The target is the QsdR TetR regulatory C-terminal domain-containing protein from Actinomycetes.

Target sequence: MSATPADAYAAATRTYLAGQRLDMRQLAGELGVSRNTLYRWTGGRERLIQDVAWALSDAVIADIWSRTARRRGSSRLLEALRQYVVTIVESSALQSFVRNETQTALRLLTSRGPFQDRLVDRVRSLIDEEAARGDWRPRSDTGVLAYGIVRLIEGFVYNDATLQDDPAVDDALAVIRLLLT

Starting nanobody sequence: QVQLQESGGGLVQAGGSLRLSCATSTHIDDFFAMAWFRQAPGKEREFVAVLVGSIDFTDYANSVKNRFTISRDNAKNTVYLQMNSLKPEDTAVYYCAADRFKLEPWDPNSYRNWGQGTQVTVSS

Modelled complex:
């Protein structure tokens, strides 16, 4: 059967998770489509990488959030963010991407753009959801809090932790705790 | 804690087909990775196939690609491995494995829940 856009995203996900560089010519050849077709389906290499990285992060966040529901207030948010940060730090796929394509990885994952915007919106939605449960409330604007948390993760995790053997995850979480309590 | 039980193994001639089933003790949400591994005598356990519903992801070992298909029936709490065009090299004990997805779904260490295995034997 003919390849579809979903096949392109699945193959890109496999390549990313395997720690391999995404080569658009090779991917088009594997799928039996032209490079022009692949570009139309995905928006290009960098957009495809951002979409894959987001889909993975969103799924990880959704799972963590479902598993922390018995906690309340800032405790739930802190535990969820801790688990997310640990997952990111321990990801061999992300470590490979950052090490092999450092400038691209930092630009796509830690700068203004579709990935960061989606992550900020997701974190804001978690804060808003937990505040609505009534046991805790944020002490400042939830958009500002979410953005600050994401920027802290970027600084302590992407720039320091994924490029070093001994990540500063505990320090990032200590600052995040101050923001949420 | 999820209990897994494989079935559907047996003896088949080369070129034949088998369908393995893995029954799960409870409903497993879409974030679980459901995988098949196999172990031939004297060899290490090797990855065969994986499915992760939450990201619409499936993958296969190169040796089985286009011959094997992993699928899931949530209504029956069952994961399947359809094995077509079987070769003597496919002879092994096949294991079903499951755990929450940990971003390395090909690694047997990513899984804490395992079945006891089912023997598949492909004669020449």
């Amino acid at each position: 059967m003919s390849a579809t856009p979903a096949d392109a995203y699945a193959a890109a996900t496999r390549t990313y998770l395997a720690g391999q560089r995404l080569d658009m010519r090779q991917l088009a050849g594997e799928l039996g489509v032209s490079r022009n077709t692949l570009y139309r389906w995905t928006g290009g290499r960098e957009r495809l990488i951002q979409d894959v990285a987001w889909a993975l992060s969103d799924a990880v966040i959704a799972d963590i959030w479902s598993r922390t529901a018995r906690r309340r207030g800032s405790s739930r948010l802190l535990e969820a963010l801790r688990q997310y940060v640990v997952t990111i730090v321990e990801s061999s796929a992300l470590q490979s991407f950052v090490r092999n394509e450092t400038q691209t990885a930092l630009r796509l994952l830690t700068s203004r753009g579709p990935f960061q915007d989606r992550l900020v919106d997701r974190v804001r939605s978690l804060i808003d959801e937990e505040a609505a449960r009534g046991d805790w409330r944020p002490r400042s604007d939830t958009g500002v809090l979410a953005y600050g948390i994401v920027r802290l993760i970027e600084g302590f995790v992407y720039n320091d932790a994924t490029l070093q053997d001994d990540p500063a995850v505990d320090d990032a979480l200590a600052v995040i705790r101050l923001l949420l309590t | 804690q999820v209990q897994l039980q494989e079935s559907g193994g047996g003896l088949v001639q080369a070129g034949g087909s088998l369908r393995l089933s893995c029954a799960t003790s409870t409903h497993i949400d879409d974030f679980f990775a459901m995988a098949w591994f196999r172990q031939a005598p004297g060899k290490e356990r090797e990855f065969v196939a994986v499915l992760v519903g939450s990201i619409d992801f499936t993958d296969y070992a190169n040796s089985v690609k286009n011959r094997f298909t992993i699928s899931r029936d949530n209504a029956k709490n069952t994961v399947y491995l359809q094995m077509n065009s079987l070769k003597p090299e496919d002879t092994a004990v096949y294991y079903c494995a499951a755990d929450r997805f940990k971003l390395e779904p090909w690694d047997p260490n990513s899984y804490r829940n395992w079945g006891q295995g089912t023997q598949v034997t492909v004669s020449s």

Nothing here has been measured: every structure and every effect on binding is a prediction.

## Step 1: D59S and W106F

Editing the starting nanobody with D59S in CDR2 and W106F in CDR3 is predicted to improve binding greatly. Binder D59 forms a salt bridge with target R14; serine gives this up but still rests against the arginine. F106 keeps the tryptophan's contacts with target L17 and A18 and adds R14. Nearby, binder L103 gains target L56 and V60, and binder P105 gains target L17.

The smaller side chains may let CDR3 settle onto this hydrophobic surface, though neither edit can be credited alone. This variant becomes the reference, the design that subsequent edits are made on and compared with.

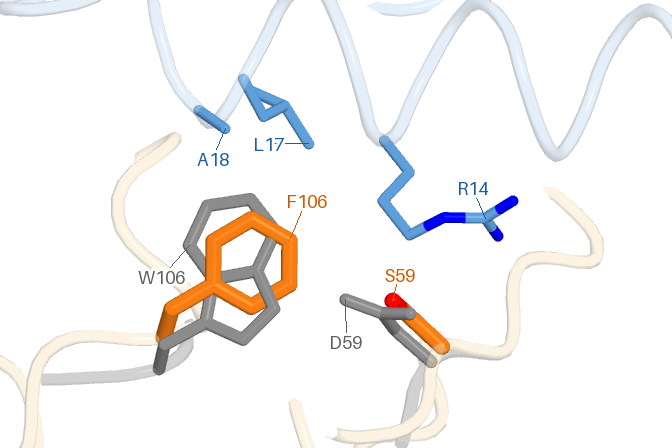
W106F and D59S beside target R14, L17 and A18, with old side chains in gray, new ones in orange and target residues in blue. These views use one predicted model apiece and draw its polar contacts as dashes; the description keeps to bonds found in a majority of the models.

## Step 2: F31Y and P105V

The variant with F31Y in CDR1 and P105V in CDR3 scores below the reference. Binder F31 lies against target A62 and D63, whereas tyrosine only grazes target R67. Valine retains little of the proline's contact with target L17. Neighbors shift too: binder F32 gains target A59 and V60, while binder F101 trades target L17 and L56 for D63. Poorer hydrophobic packing by CDR3 may be the cost, and neither edit is kept.

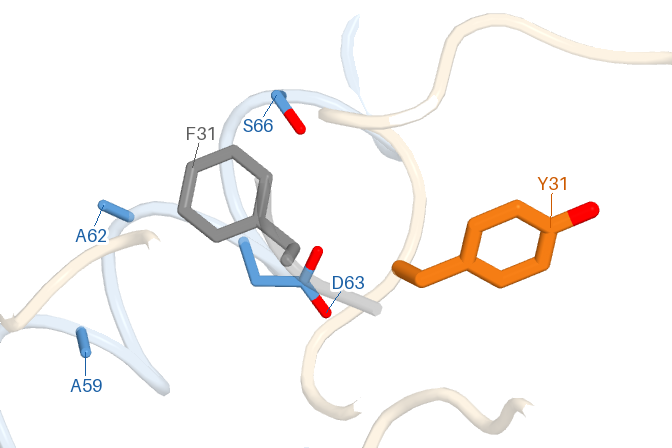
F31Y near target A59, A62, D63 and S66.

## Step 3: S59D and E104G

Together, S59D and the CDR3 edit E104G are predicted to be very damaging. In the reference, binder E104 hydrogen-bonds to target S92, including its backbone. Glycine has no side chain to make these bonds, and the variant cannot be placed reliably on the target. Since the starting design docks with D59, suspicion falls mainly on E104G. Both edits are dropped.

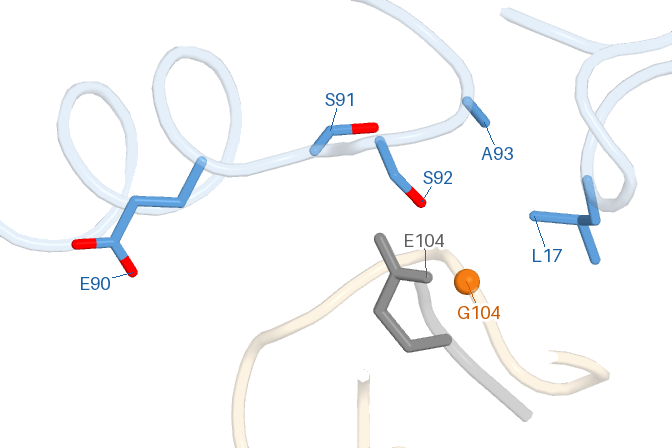
E104G with target L17 and the stretch from E90 to A93.

## Step 4: F31T and T58V

Pairing F31T with T58V in CDR2 is predicted to be advantageous. T31 stays against target D63 and adds a hydrogen bond to it, which phenylalanine's ring cannot offer. A small hydroxyl-bearing residue plausibly suits this acidic spot. Binder position 58 goes from no stable contact to brushing target R14, while binder L103 loses target L17. Both edits enter the reference.

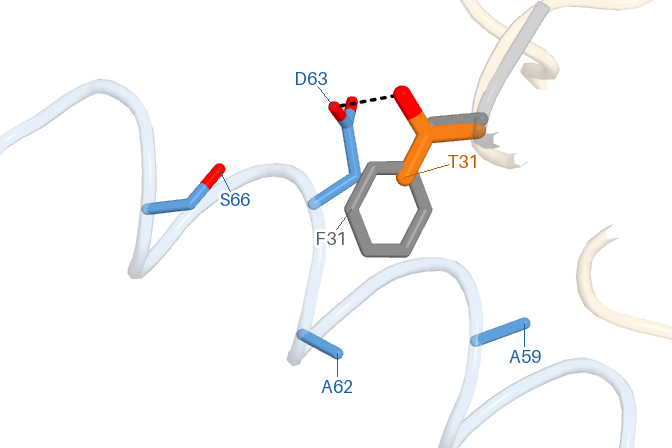
F31T beside target A59, A62, D63 and S66.

## Step 5: I55L and E104N

With I55L in CDR2 and E104N, the design is far inferior by the score and is set aside. Binder I55 only skims target A55, L56 and A59, whereas binder E104 sits against target S91 and S92 and hydrogen-bonds to the latter. No dependable binding mode emerges for the variant. Asparagine, shorter and neutral, may fail to reproduce those bonds, although I55L could also contribute.

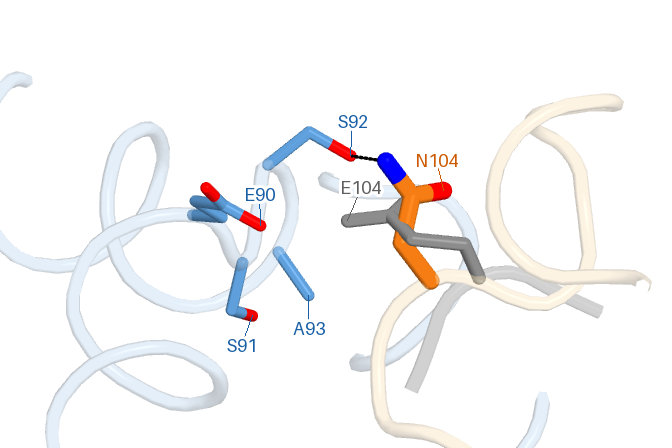
E104N next to target E90, S91, S92 and A93.

## Step 6: E104T and F106D

The edits E104T and F106D are predicted to impair binding severely, so the reference stands. The variant's position on the target is uncertain, but the old contacts suggest two problems. Threonine lacks glutamate's reach toward target S92, and aspartate brings a charge to where binder F106 covers the nonpolar target residues L17 and A18.

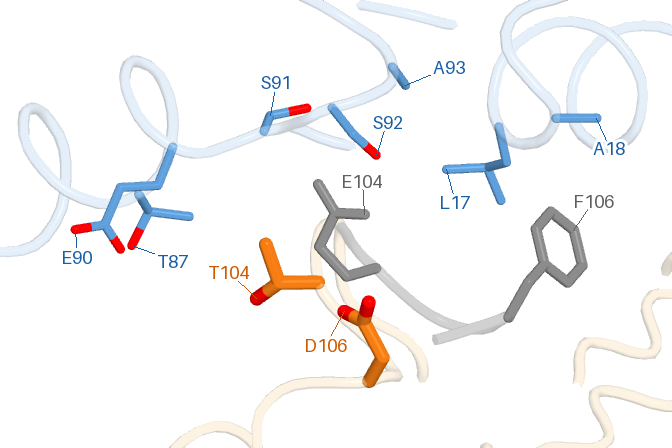
E104T and F106D with target residues including L17, A18, S91 and S92.

## Step 7: S59N

On its own, S59N scores below the reference and is not adopted. Serine and asparagine both lie against target R14, so the contacts do not explain the difference. The site may simply favor the smaller side chain.

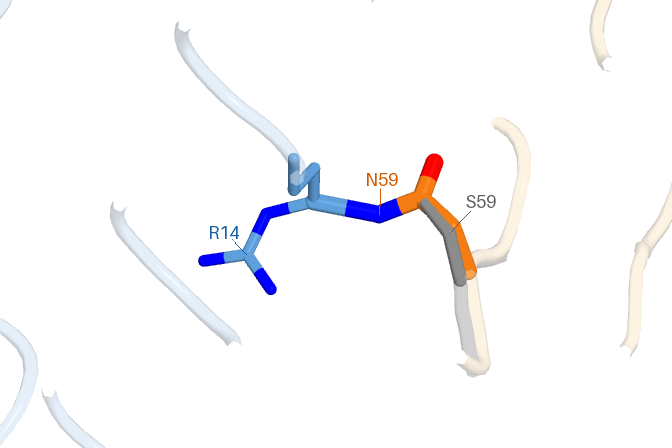
S59N beside target R14.

## Step 8: S54I and F57G

Two CDR2 edits, S54I and F57G, are predicted to be highly damaging in combination. Binder S54 makes only glancing contact with target A59, but binder F57 spreads over target T13, R14 and L17. Removing that ring probably helps explain why the variant finds no convincing fit, though added bulk at 54 may matter too. Neither edit carries forward.

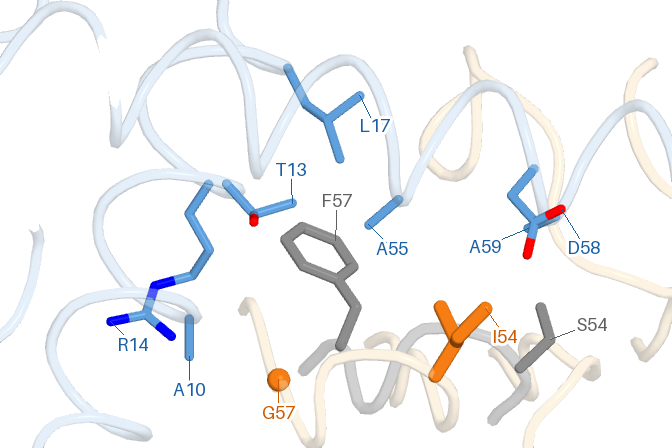
F57G and S54I among target residues including T13, R14, L17 and A59.

## Step 9: R100W

R100W in CDR3 leaves the design far inferior by the score. Binder R100 forms a salt bridge with target D63, while lying close to the like charge of target R67. Tryptophan touches both residues and removes the repulsion, but loses the salt bridge. The charge pair appears to be worth more than aromatic packing here, and arginine stays.

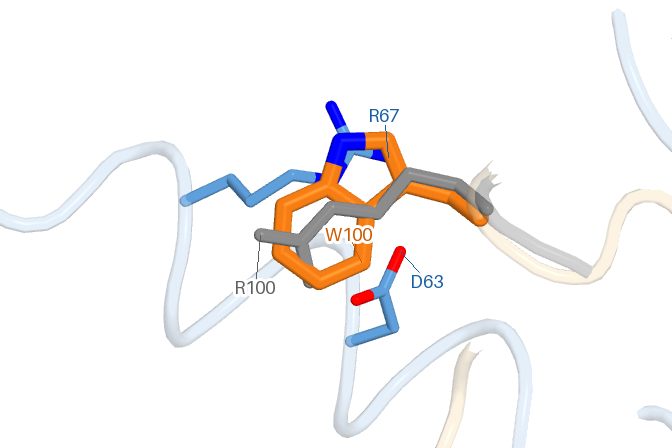
R100W with target D63 and R67.

## Step 10: F57L and F106L

The F57L and F106L variant scores far below the reference and is discarded. The two binder rings cover target T13, R14, L17 and A18 between them, and with leucines the modelled complex becomes unreliable. Hydrophobicity alone therefore seems insufficient: at least one position may need a broad, flat ring.

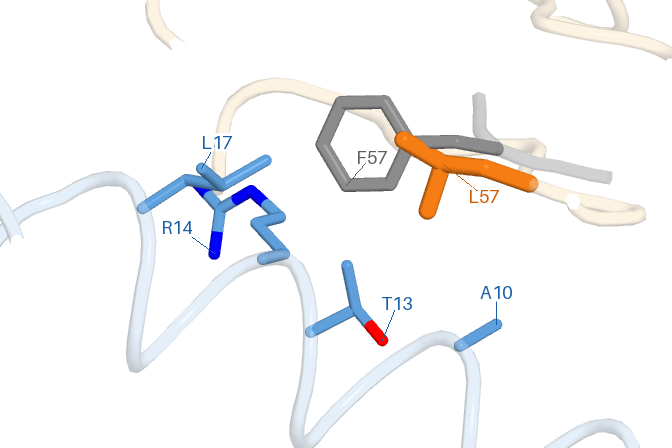
F57L near target A10, T13, R14 and L17.

## Step 11: F106Y

The single edit F106Y is predicted to improve binding. Tyrosine covers target L17 and A18 just as phenylalanine does, with no new hydrogen bond evident. Elsewhere, binder D29 comes near target D63, a pairing of like charges that should not help. The contacts leave the gain unexplained, but Y106 joins the reference.

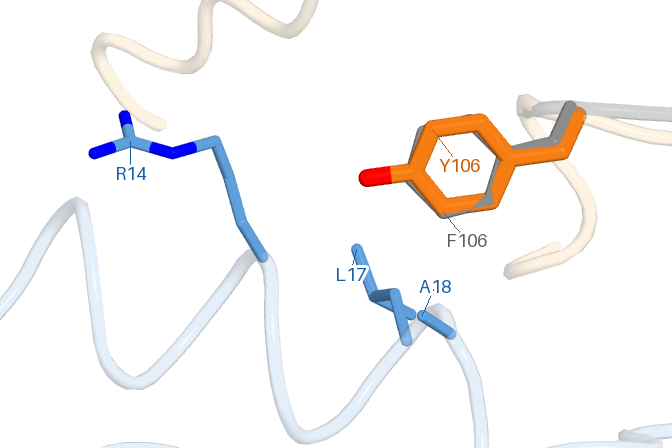
F106Y beside target R14, L17 and A18.

## Step 12: I55Y

I55Y is predicted to impair binding sharply. Isoleucine lightly touches target A55, L56 and A59, and with tyrosine no trustworthy arrangement is found. The ring may be too large, since light contact does not guarantee spare room. The reference keeps I55.

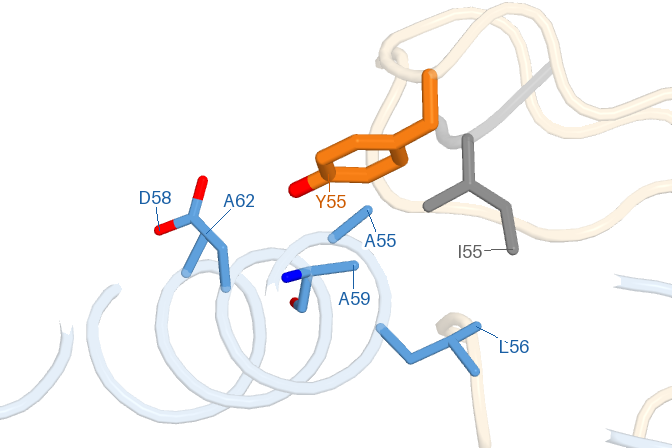
I55Y near target A55, L56, D58, A59 and A62.

## Step 13: F57D and Y106D

Introducing F57D and Y106D gives a design that scores far below the reference. Both binder rings rest on target L17 and its neighbors, and the variant has no well-defined placement. Aspartates probably sacrifice this packing and are costly to bury against nonpolar side chains. Both rings are retained.

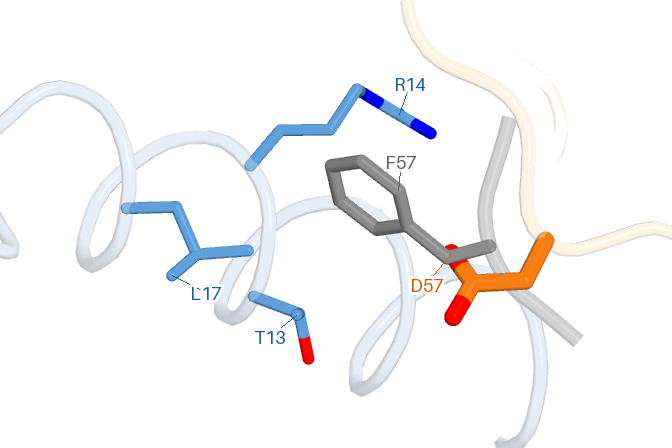
F57D, with the variant laid onto the reference's pose, beside target T13, R14 and L17.

## Step 14: T31L

The edit T31L is predicted to be strongly damaging and is not kept. Leucine cannot make threonine's side-chain hydrogen bond to target D63, and the variant does not dock convincingly. Earlier designs dock with F31, which also lacks that bond, so leucine's shape may be part of the problem.

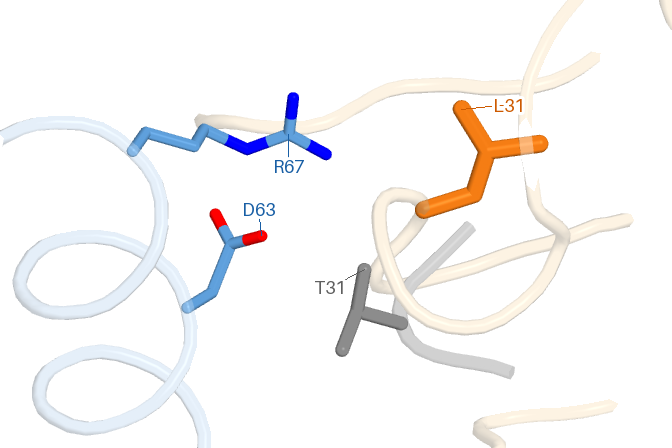
T31L with target D63 and R67.

## Step 15: I55K and P105W

Combining I55K with P105W is far inferior by the score, and the reference is unchanged. The variant's contacts cannot be assigned with confidence. Lysine would put a charge near the nonpolar target residues A55, L56 and A59, while tryptophan replaces a compact, rigid proline on target L17. Either could disrupt the fit.

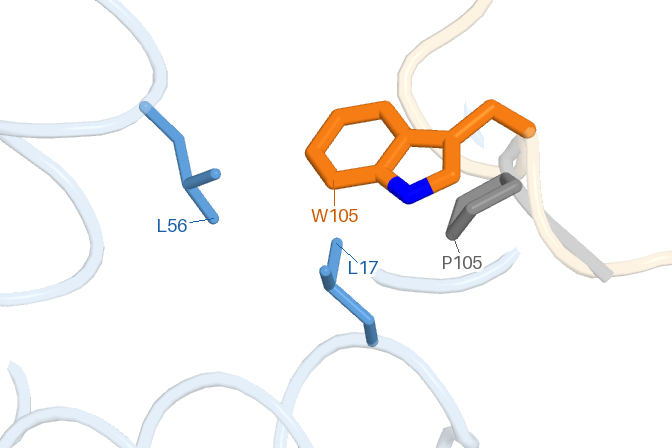
P105W near target L17 and L56.

## Step 16: V58T

The reversion V58T is predicted to be tolerated, scoring about level with the reference. Both residues hydrogen-bond to target R14 through the binder backbone, which may be why the side chain matters little. This suggests that F31T supplies most of the gain in step 4. With no clear advantage to reverting, V58 stays.

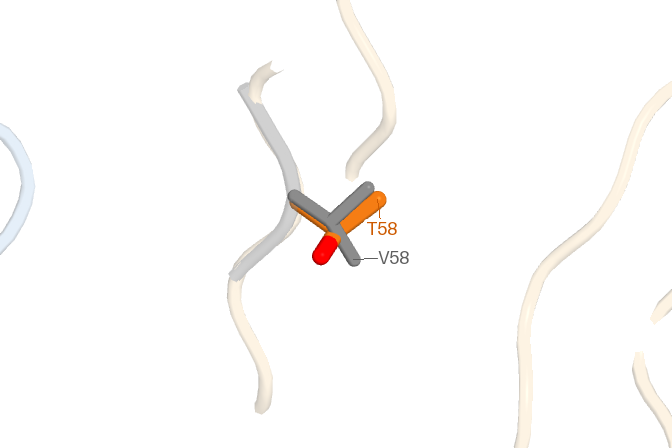
V58T, with no target residue close enough to be drawn.

## What the predictions favor

The best design overall is the reference from step 11. It carries F31T, T58V, D59S and W106Y, scores far above the starting nanobody and has a confidently predicted interface.

Final sequence: QVQLQESGGGLVQAGGSLRLSCATSTHIDDTFAMAWFRQAPGKEREFVAVLVGSIDFVSYANSVKNRFTISRDNAKNTVYLQMNSLKPEDTAVYYCAADRFKLEPYDPNSYRNWGQGTQVTVSS

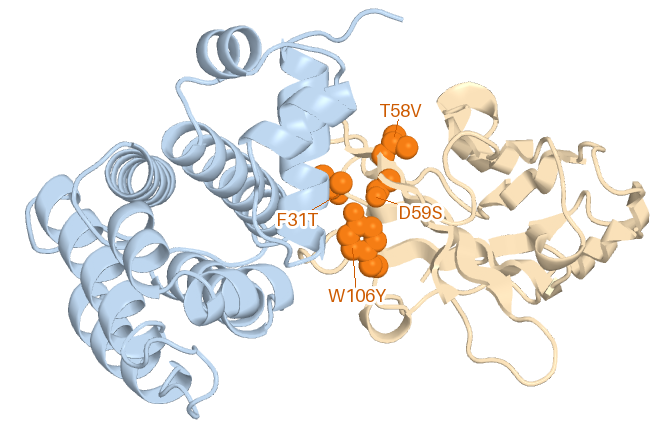
The whole final complex, with the target in pale blue, the binder in pale orange and side chains that differ from the start as orange spheres.

The modelled interface centers on hydrophobic packing against the target's helices. The predictions favor aromatic rings around target L17: phenylalanine at binder position 57 and, best of those tried, tyrosine at 106. Binder F101, L103 and P105 extend this packing across target L17, L56, V60 and T87.

Around that core, they favor specific polar partners: binder T31 to hydrogen-bond with target D63, binder R100 to form a salt bridge with it, and binder E104 to reach target S92, although E104 is only tested alongside other edits. Small serine suits binder position 59 beside target R14, and position 58 accepts valine or threonine.

The predictions argue against leucine at binder position 31, tyrosine at 55, asparagine at 59 and tryptophan at 100. On the less direct evidence of paired edits, they also disfavor shortening E104, replacing P105, or exchanging the rings at 57 and 106 for smaller or acidic side chains.